Interviewer: The target is UPF0102 protein KVU_2584 from Rhodobacterales: MTDLRMTGGLRNHLQGAAAEAAVLRHYEALGARLLHSRWRGRAGEIDLILQQGDLTIFVEVKSAASFDRAAFSIQPGQAARILRAAEEFMAGRLADLRIDLALVDGQGHVHVIENAFFA

The starting nanobody is: ELQLVESGGGLVQAGGSLTVSCAASGFTISDYATGWSRQAPGKERELVAYINSDGNPSYEDTVKGRFTISRDNAKNTLYLQMNSLKPEDTAMYYCARPSLGRNIRIYWGQGTQVTVSG

In silico complex, binder last:
């Protein structure tokens, strides 16, 4: 097993993958299955794409030392970018979709906000 | 209704000090995490510091030891005391309150410009 307590770039990538894995486990426990991880469309990358029955769920994953810190990482325009990428993935299919925000704290706890980015 | 109004920005020489303020209305500042982010020209907005509802501050590494966040609950006001300012601290400084309810967003103020000349 490689020690990955390294410089910021590798540390950030490993932390992101661990956070995505924790989020995936959370959704799998609820009956969803993974379609794609880190799917890249023309509008950008989607962290996780899942299927739960007829519902396609697009998940943005944010991790930090605390949920409060993770909440400050929301960027202007992020909601529109994720929506455009999700619409690209759906390719005009008449199917239900949902865009969620999953927060992961420094201990691996997961908090999901369904239907994020609309208000 | 809900408003965040920053003030106190200006021009300061490198090594100098400046305090910016954020007057909050429409909510009680001690009930929420609140903080300061900044945006330099051509860069993304980045968190600088925040204080959680319990009153515990947190700082980004680039400002730790130089900046102090605090709040005055009686005045419903958030402060950022900036010491040992560097030209790279030049940015528009925004007061922020995240909302993690059903519709996630960050409430922002209008910003106050801080310019640090060498």
């Amino acid at each position: 097993m490689t020690d990955l307590r390294m410089t910021g770039g590798l540390r950030n990538h490993l932390q992101g993958a661990a956070a995505e894995a924790a989020v995936l486990r959370h959704y799998e426990a609820l009956g969803a299955r993974l379609l794609h991880s880190r799917w890249r469309g023309r509008a950008g990358e989607i962290d996780l794409i899942l299927q739960q029955g007829d519902l396609t769920i697009f998940v943005e994953v944010k991790s930090a030392a605390s949920f409060d810190r993770a909440a400050f990482s929301i960027q202007p325009g992020q909601a529109a970018r994720i929506l455009r990428a999700a619409e690209e993935f759906m390719a005009g299919r008449l199917a239900d979709l949902r865009i969620d925000l999953a927060l992961v704290d420094g201990q691996g706890h997961v908090h999901v906000i369904e239907n994020a980015f609309f208000a | 209704e809900l408003q965040l109004v920053e003030s106190g920005g200006g021009l300061v020489q490198a090594g100098g000090s400046l305090t910016v303020s954020c007057a909050a209305s429409g909510f009680t500042i001690s009930d929420y995490a609140t903080g300061w982010s900044r945006q330099a020209p051509g860069k993304e907005r980045e968190l600088v510091a925040y204080i959680n509802s319990d009153g515990n501050p947190s700082y980004e590494d680039t400002v730790k030891g130089r900046f102090t966040i605090s709040r005055d609950n009686a005045k419903n006001t958030l402060y950022l005391q900036m010491n040992s300012l560097k030209p790279e601290d030049t940015a528009m400084y925004y007061c922020a309150r995240p909302s993690l309810g059903r519709n996630i967003r960050i409430y922002w103020g209008q910003g106050t410009q801080v310019t640090v000349s060498g």

Every binding effect here is a prediction drawn from computed structures, not a measurement.

Numbering sequentially along each chain, what does Y to W at binder position 50 do?

Designer: The modelled interaction gets weaker. Y50, in CDR2, hydrogen-bonds to target S66 and rests against R69 and F72. Tryptophan is larger and lacks the hydroxyl, either of which could matter, but the variant has no reliable pose to inspect. The starting design remains the baseline.

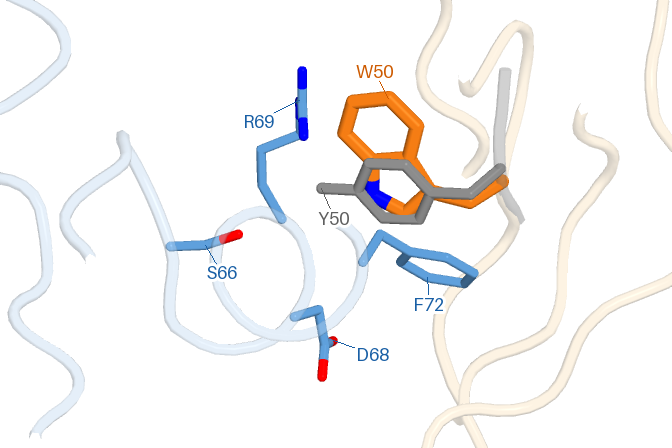
Y to W at position 50 near target S66, D68, R69 and F72, with the old side chain gray, the new one orange and target residues blue. In every panel, a dashed line is a polar contact in that particular model; the text goes by what most predictions agree on, which may be fewer bonds.

Interviewer: What about Y to V at position 50, with P to W at position 98?

Designer: Predicted affinity falls, and the binding mode is uncertain. Valine cannot supply the hydrogen bond to target S66, while tryptophan adds bulk where CDR3's P98 meets target A71 and F72. Either edit could be responsible.

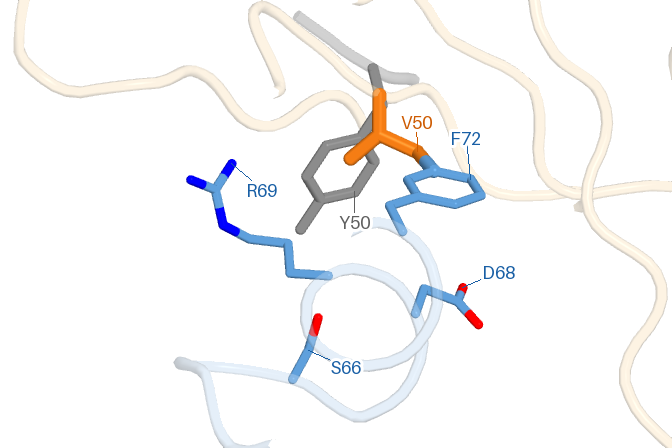
Y to V at position 50, with target S66, D68, R69 and F72.

Interviewer: And A to G at position 33, with Y to D at position 50?

Designer: That pair comes out behind in the prediction, without a dependable pose. Glycine removes the CDR1 methyl group that touches target D68. Aspartate replaces the ring lying against target R69 and F72 with a short, charged group, so both edits probably cost packing.

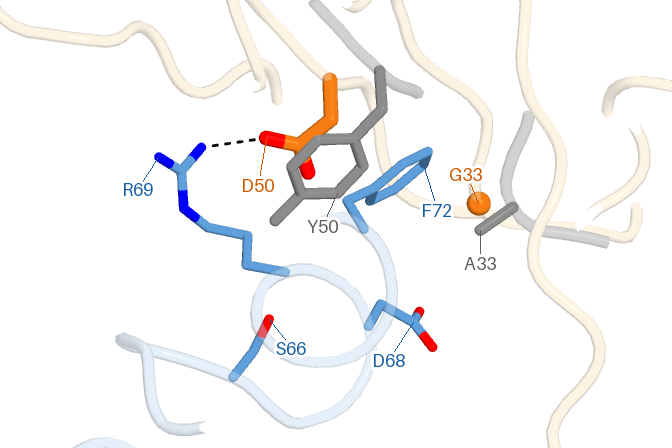
A to G at position 33 and Y to D at position 50, with target S66, D68, R69 and F72.

Interviewer: The next step is P to L at position 98 and L to I at position 100.

Designer: This design is predicted to bind more tightly and becomes the baseline. L98 keeps proline's contacts with target A71 and F72 and adds D68, which binder A33 gives up. I100 only grazes target A71 and L103, where leucine was packed. Elsewhere, binder E44, R45 and I104 gain contacts with target Q75, P76 and A71, respectively. The longer reach of L98 is a plausible cause, though the edits aren't separated.

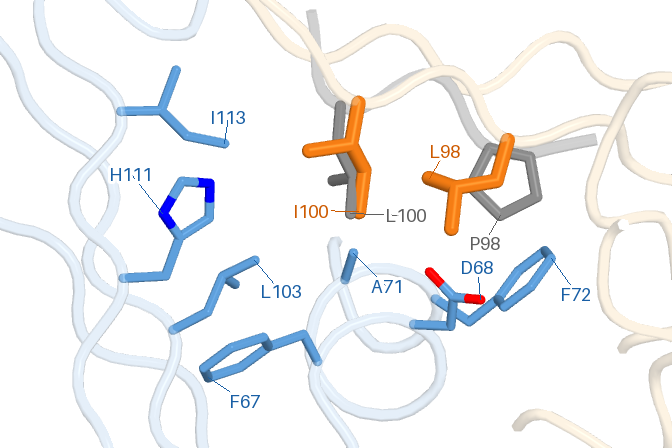
P to L at position 98 and L to I at position 100, with target residues including D68, A71, F72 and L103.

Interviewer: How does G to I at position 35 fare?

Designer: Predicted affinity falls sharply. G35 just brushes target F72, and with isoleucine the binder has no convincing placement. Having no side chain here may leave room for the target's ring.

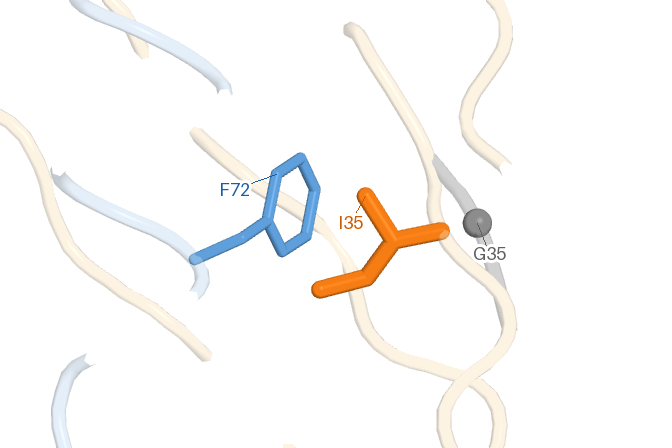
G to I at position 35, overlaid on the earlier pose beside target F72.

Interviewer: What comes of L to I at position 98 with R to W at position 105?

Designer: It is expected to be a weaker binder. I98 loses target D68. Although W105 settles against target A119 and binder I100 gains target L103, binder A33 loses target F72. Binder I104 also loses target I74 and its backbone hydrogen bond to A116. Together, the edits seem to unsettle CDR3.

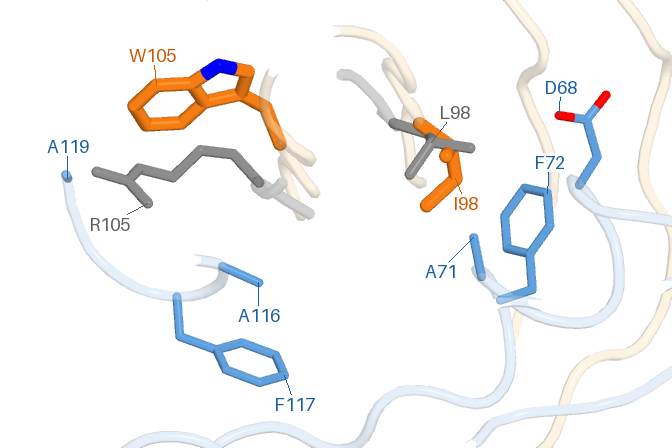
L to I at position 98 and R to W at position 105, with target D68, A71, F72, A116, F117 and A119.

Interviewer: And S to I at position 58, with N to M at position 103?

Designer: Predicted affinity rises, and both edits join the baseline. Binder position 103 shifts its contact from target A116 to A119, where flexible, nonpolar methionine may suit the alanine. Position 58 has no consistent target contact before or after, so its contribution is unclear.

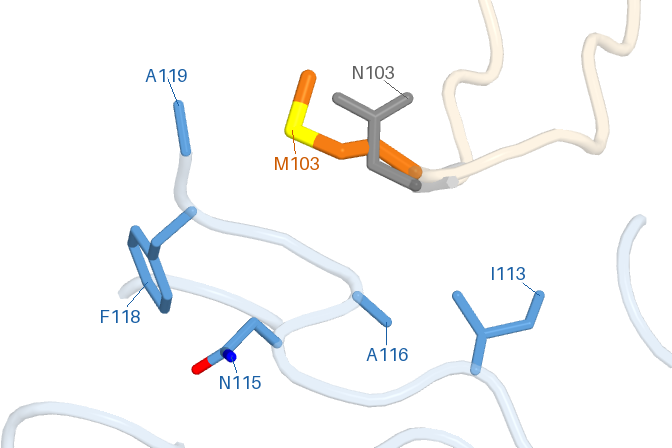
N to M at binder position 103, with target I113, N115, A116, F118 and A119.

Interviewer: What does I to L at position 106 do?

Designer: The modelled interaction gets stronger, so this edit is kept. Isoleucine contacts target F72, whereas leucine spans F72 and I74. Binder I104 also gains target I113, and binder W108 gains target Q75. Moving the branch farther from the backbone apparently fits this hydrophobic patch better.

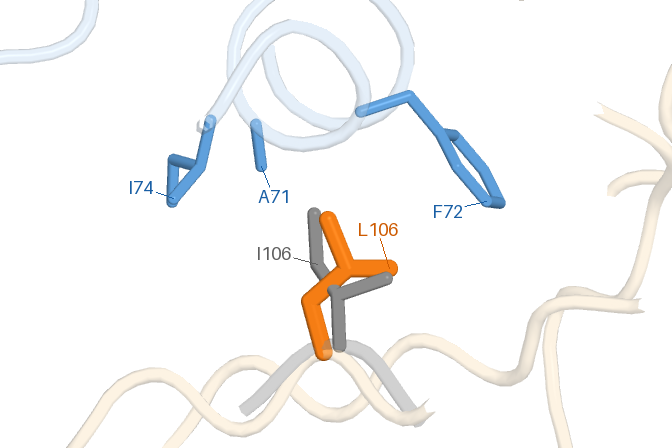
I to L at position 106, with target A71, F72 and I74.

Interviewer: And I to L at position 104?

Designer: That variant is predicted to bind more weakly. Leucine still meets target I74, L101 and I113, but the backbone hydrogen bond to A116 disappears. Binder L106 loses target I74 and binder W108 loses target Q75, despite gains at binder Y50 and I100. Isoleucine branches next to the backbone, which may favor the extended shape that hydrogen bond needs.

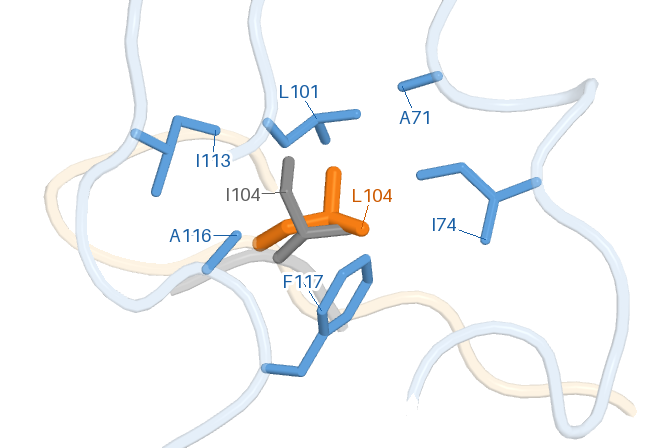
I to L at position 104, with target A71, I74, L101, I113, A116 and F117.

Interviewer: The next step is A to L at position 96.

Designer: It comes out far behind in the prediction. Alanine lightly touches target F72 and leucine makes fuller contact, but binder I104 loses target I113. Extra bulk beside the ring may keep the rest of CDR3 from seating well.

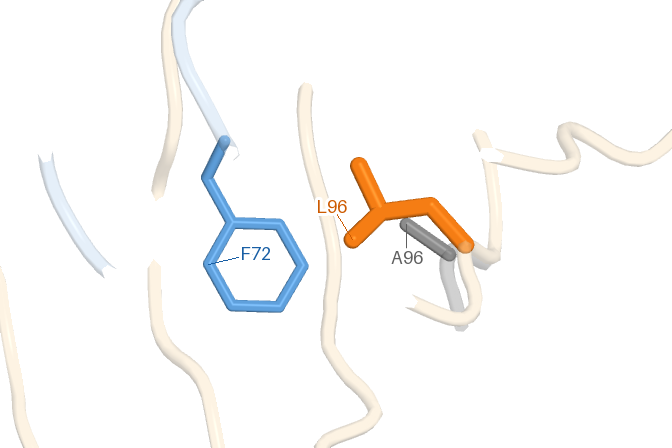
A to L at position 96, beside target F72.

Interviewer: What about L to T at position 98?

Designer: The modelled interaction gets much weaker. Leucine covers target D68, A71 and F72, while threonine reaches only F72, and binder W108 loses target Q75. A shorter, more polar side chain seems to leave this surface poorly covered.

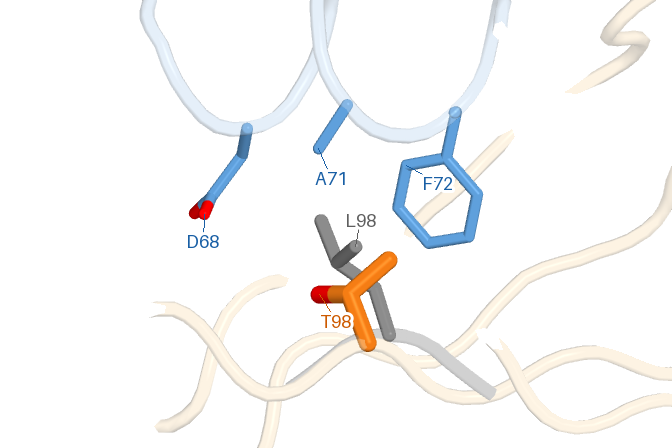
L to T at position 98, with target D68, A71 and F72.

Interviewer: And T to M at position 34, with G to L at position 35?

Designer: Predicted affinity falls steeply, and no trustworthy pose emerges. Both original residues skim target F72. Crowding at binder position 35 would fit the earlier isoleucine result, although methionine may contribute.

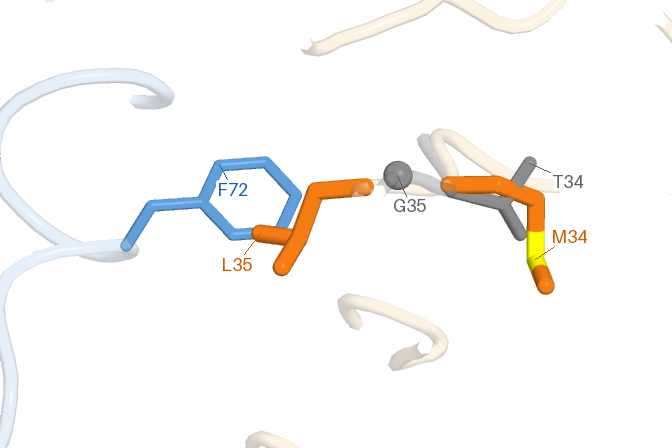
T to M at position 34 and G to L at position 35, overlaid on the earlier pose beside target F72.

Interviewer: How about G to T at position 35, with R to Y at position 105?

Designer: This is expected to be a far weaker binder, and its placement is unresolved. Threonine adds a branched side chain near target F72, while tyrosine replaces an arginine that grazes target F117. Losing glycine is again a suspect, but isn't isolated here.

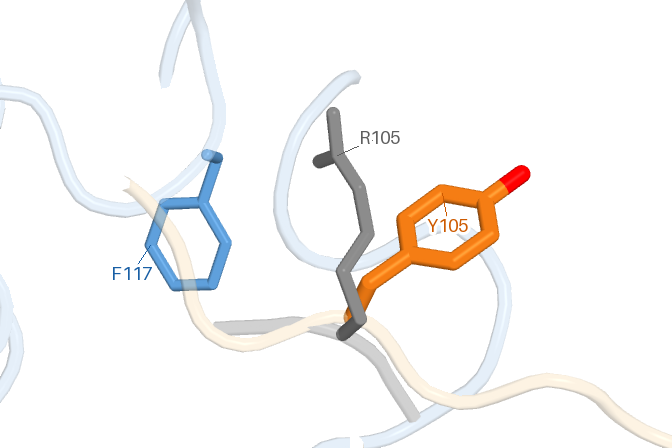
R to Y at position 105, overlaid on the earlier pose beside target F117.

Interviewer: What happens with I to L at position 104 and L to I at position 106?

Designer: The pair is predicted to bind much more weakly. L104 loses target I113 and the backbone bond to A116. Binder I106 and A33 lose target F72, and binder W108 loses target Q75 and P76, though binder Y50 and I100 again gain contacts. Earlier steps disfavor each residue separately, and their costs appear to accumulate.

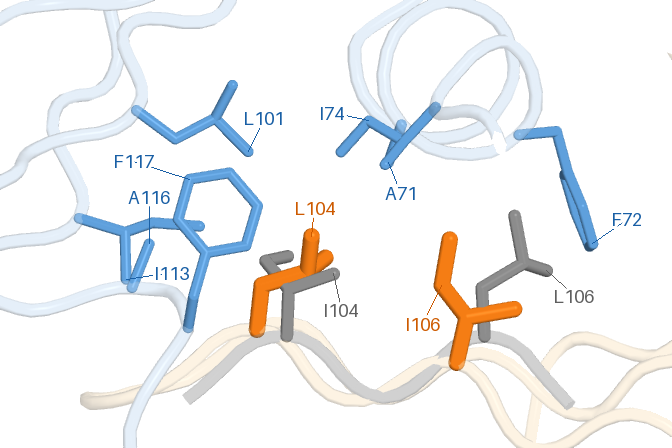
I to L at position 104 and L to I at position 106, with target residues including F72, I74, L101, I113 and A116.

Interviewer: And A to Y at position 96, with L to M at position 98?

Designer: That lands far behind in the prediction, with no clear binding mode. Tyrosine may crowd target F72, as leucine at 96 seems to. Methionine also replaces the leucine covering target D68, A71 and F72, so the cause is ambiguous.

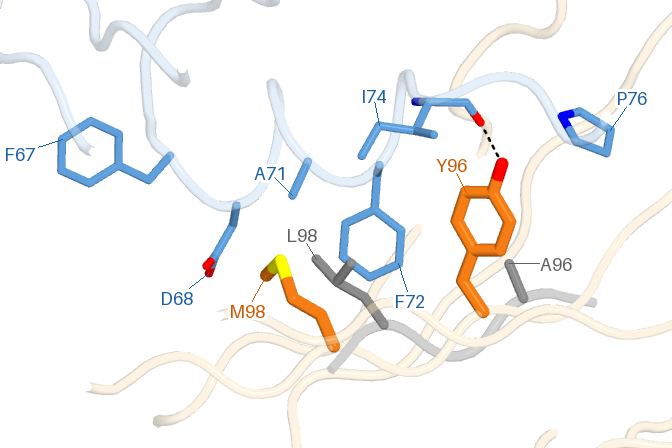
A to Y at position 96 and L to M at position 98, with target F67, D68, A71, F72, I74 and P76.

Interviewer: What does L to D at position 98 do?

Designer: Predicted affinity drops a long way, and the pose is uncertain. In the baseline arrangement, aspartate would put a negative charge near target D68 and against nonpolar A71 and F72. Repulsion and the cost of burying charge are both plausible.

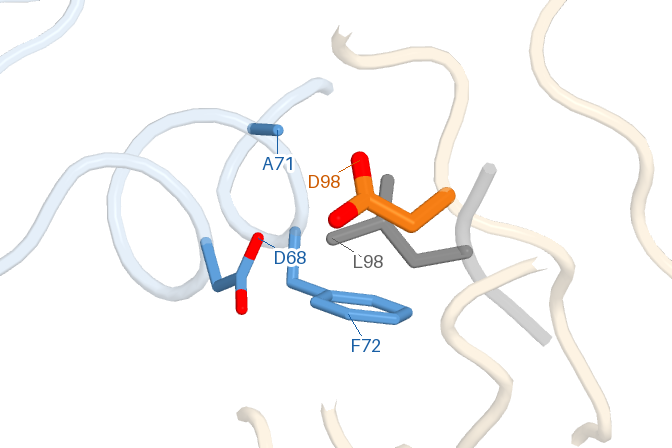
L to D at position 98, with target D68, A71 and F72.

Interviewer: And I to V at position 104?

Designer: It comes out ahead in the prediction and becomes the baseline. Valine gives up target I74 but keeps L101, I113 and the backbone hydrogen bond to A116. Like isoleucine and unlike leucine, it branches next to the backbone. Its smaller size may ease the fit, though the contacts alone don't explain the gain.

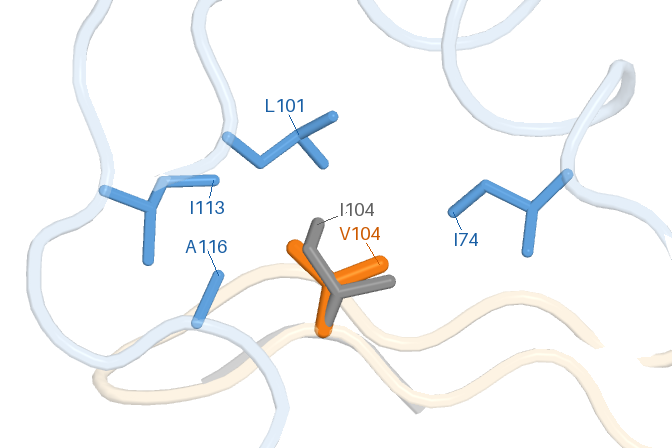
I to V at position 104, with target I74, L101, I113 and A116.

Interviewer: What about T to G at position 34, with Y to P at position 50?

Designer: The modelled interaction gets far weaker, leaving no credible pose. Proline removes the side chain that engages target S66, R69 and F72, and glycine replaces a threonine at the edge of that same F72. Either could also destabilize the nanobody's strands.

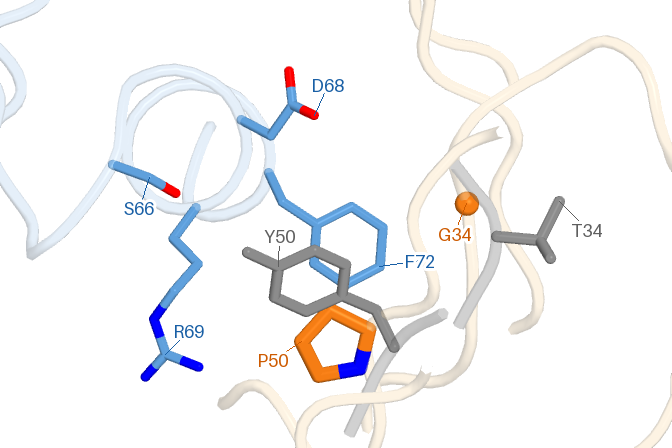
T to G at position 34 and Y to P at position 50, with target S66, D68, R69 and F72.

Interviewer: And P to T at position 57?

Designer: It is predicted to bind more weakly, so proline stays. Neither residue touches the target consistently, and binder Y50 even gains target D68. The contacts don't account for this result.

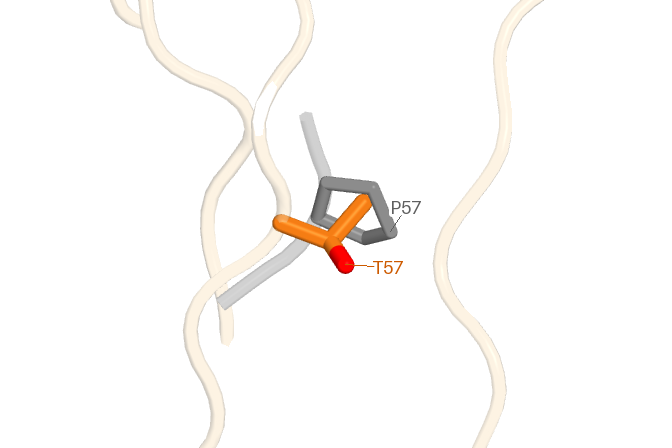
P to T at position 57, with no target residue near enough to show.

Interviewer: Which design is best overall?

Designer: The baseline that includes V104: ELQLVESGGGLVQAGGSLTVSCAASGFTISDYATGWSRQAPGKERELVAYINSDGNPIYEDTVKGRFTISRDNAKNTLYLQMNSLKPEDTAMYYCARLSIGRMVRLYWGQGTQVTVSG

It also carries I58, L98, I100, M103 and L106. It is predicted to bind far more tightly than the starting nanobody, with a confidently modelled interface.

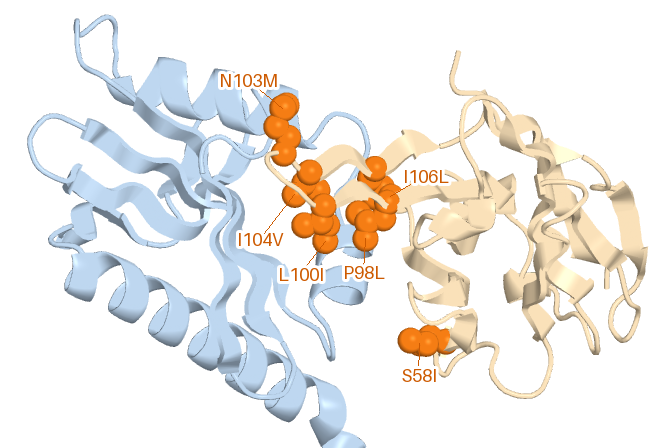
The final complex, with the target pale blue, the binder pale orange and side chains that differ from the start as orange spheres.

Interviewer: What does this target want from a binder?

Designer: The predictions favor a close, largely nonpolar fit around target F72, formed by binder A33, L47, Y50, A96, L98 and L106. Leucine is preferred at 98, where it reaches target D68, and at 106, where it reaches target I74. Tyrosine at 50 adds a hydrogen bond to target S66, and binder E60 forms a salt bridge with target R69. Binder framework residues E44, R45 and W108, unchanged throughout, cover target Q75 and P76.

At binder position 104, they favor a small hydrophobic residue branched next to the backbone, meeting target L101 and I113 while preserving the backbone bond to A116. Binder M103 lies against target A116 and A119, and binder R105 hydrogen-bonds to the backbone of target F117.

They argue against adding bulk at binder G35 or A96, replacing Y50, putting a short polar or acidic residue at 98, or using leucine at 104.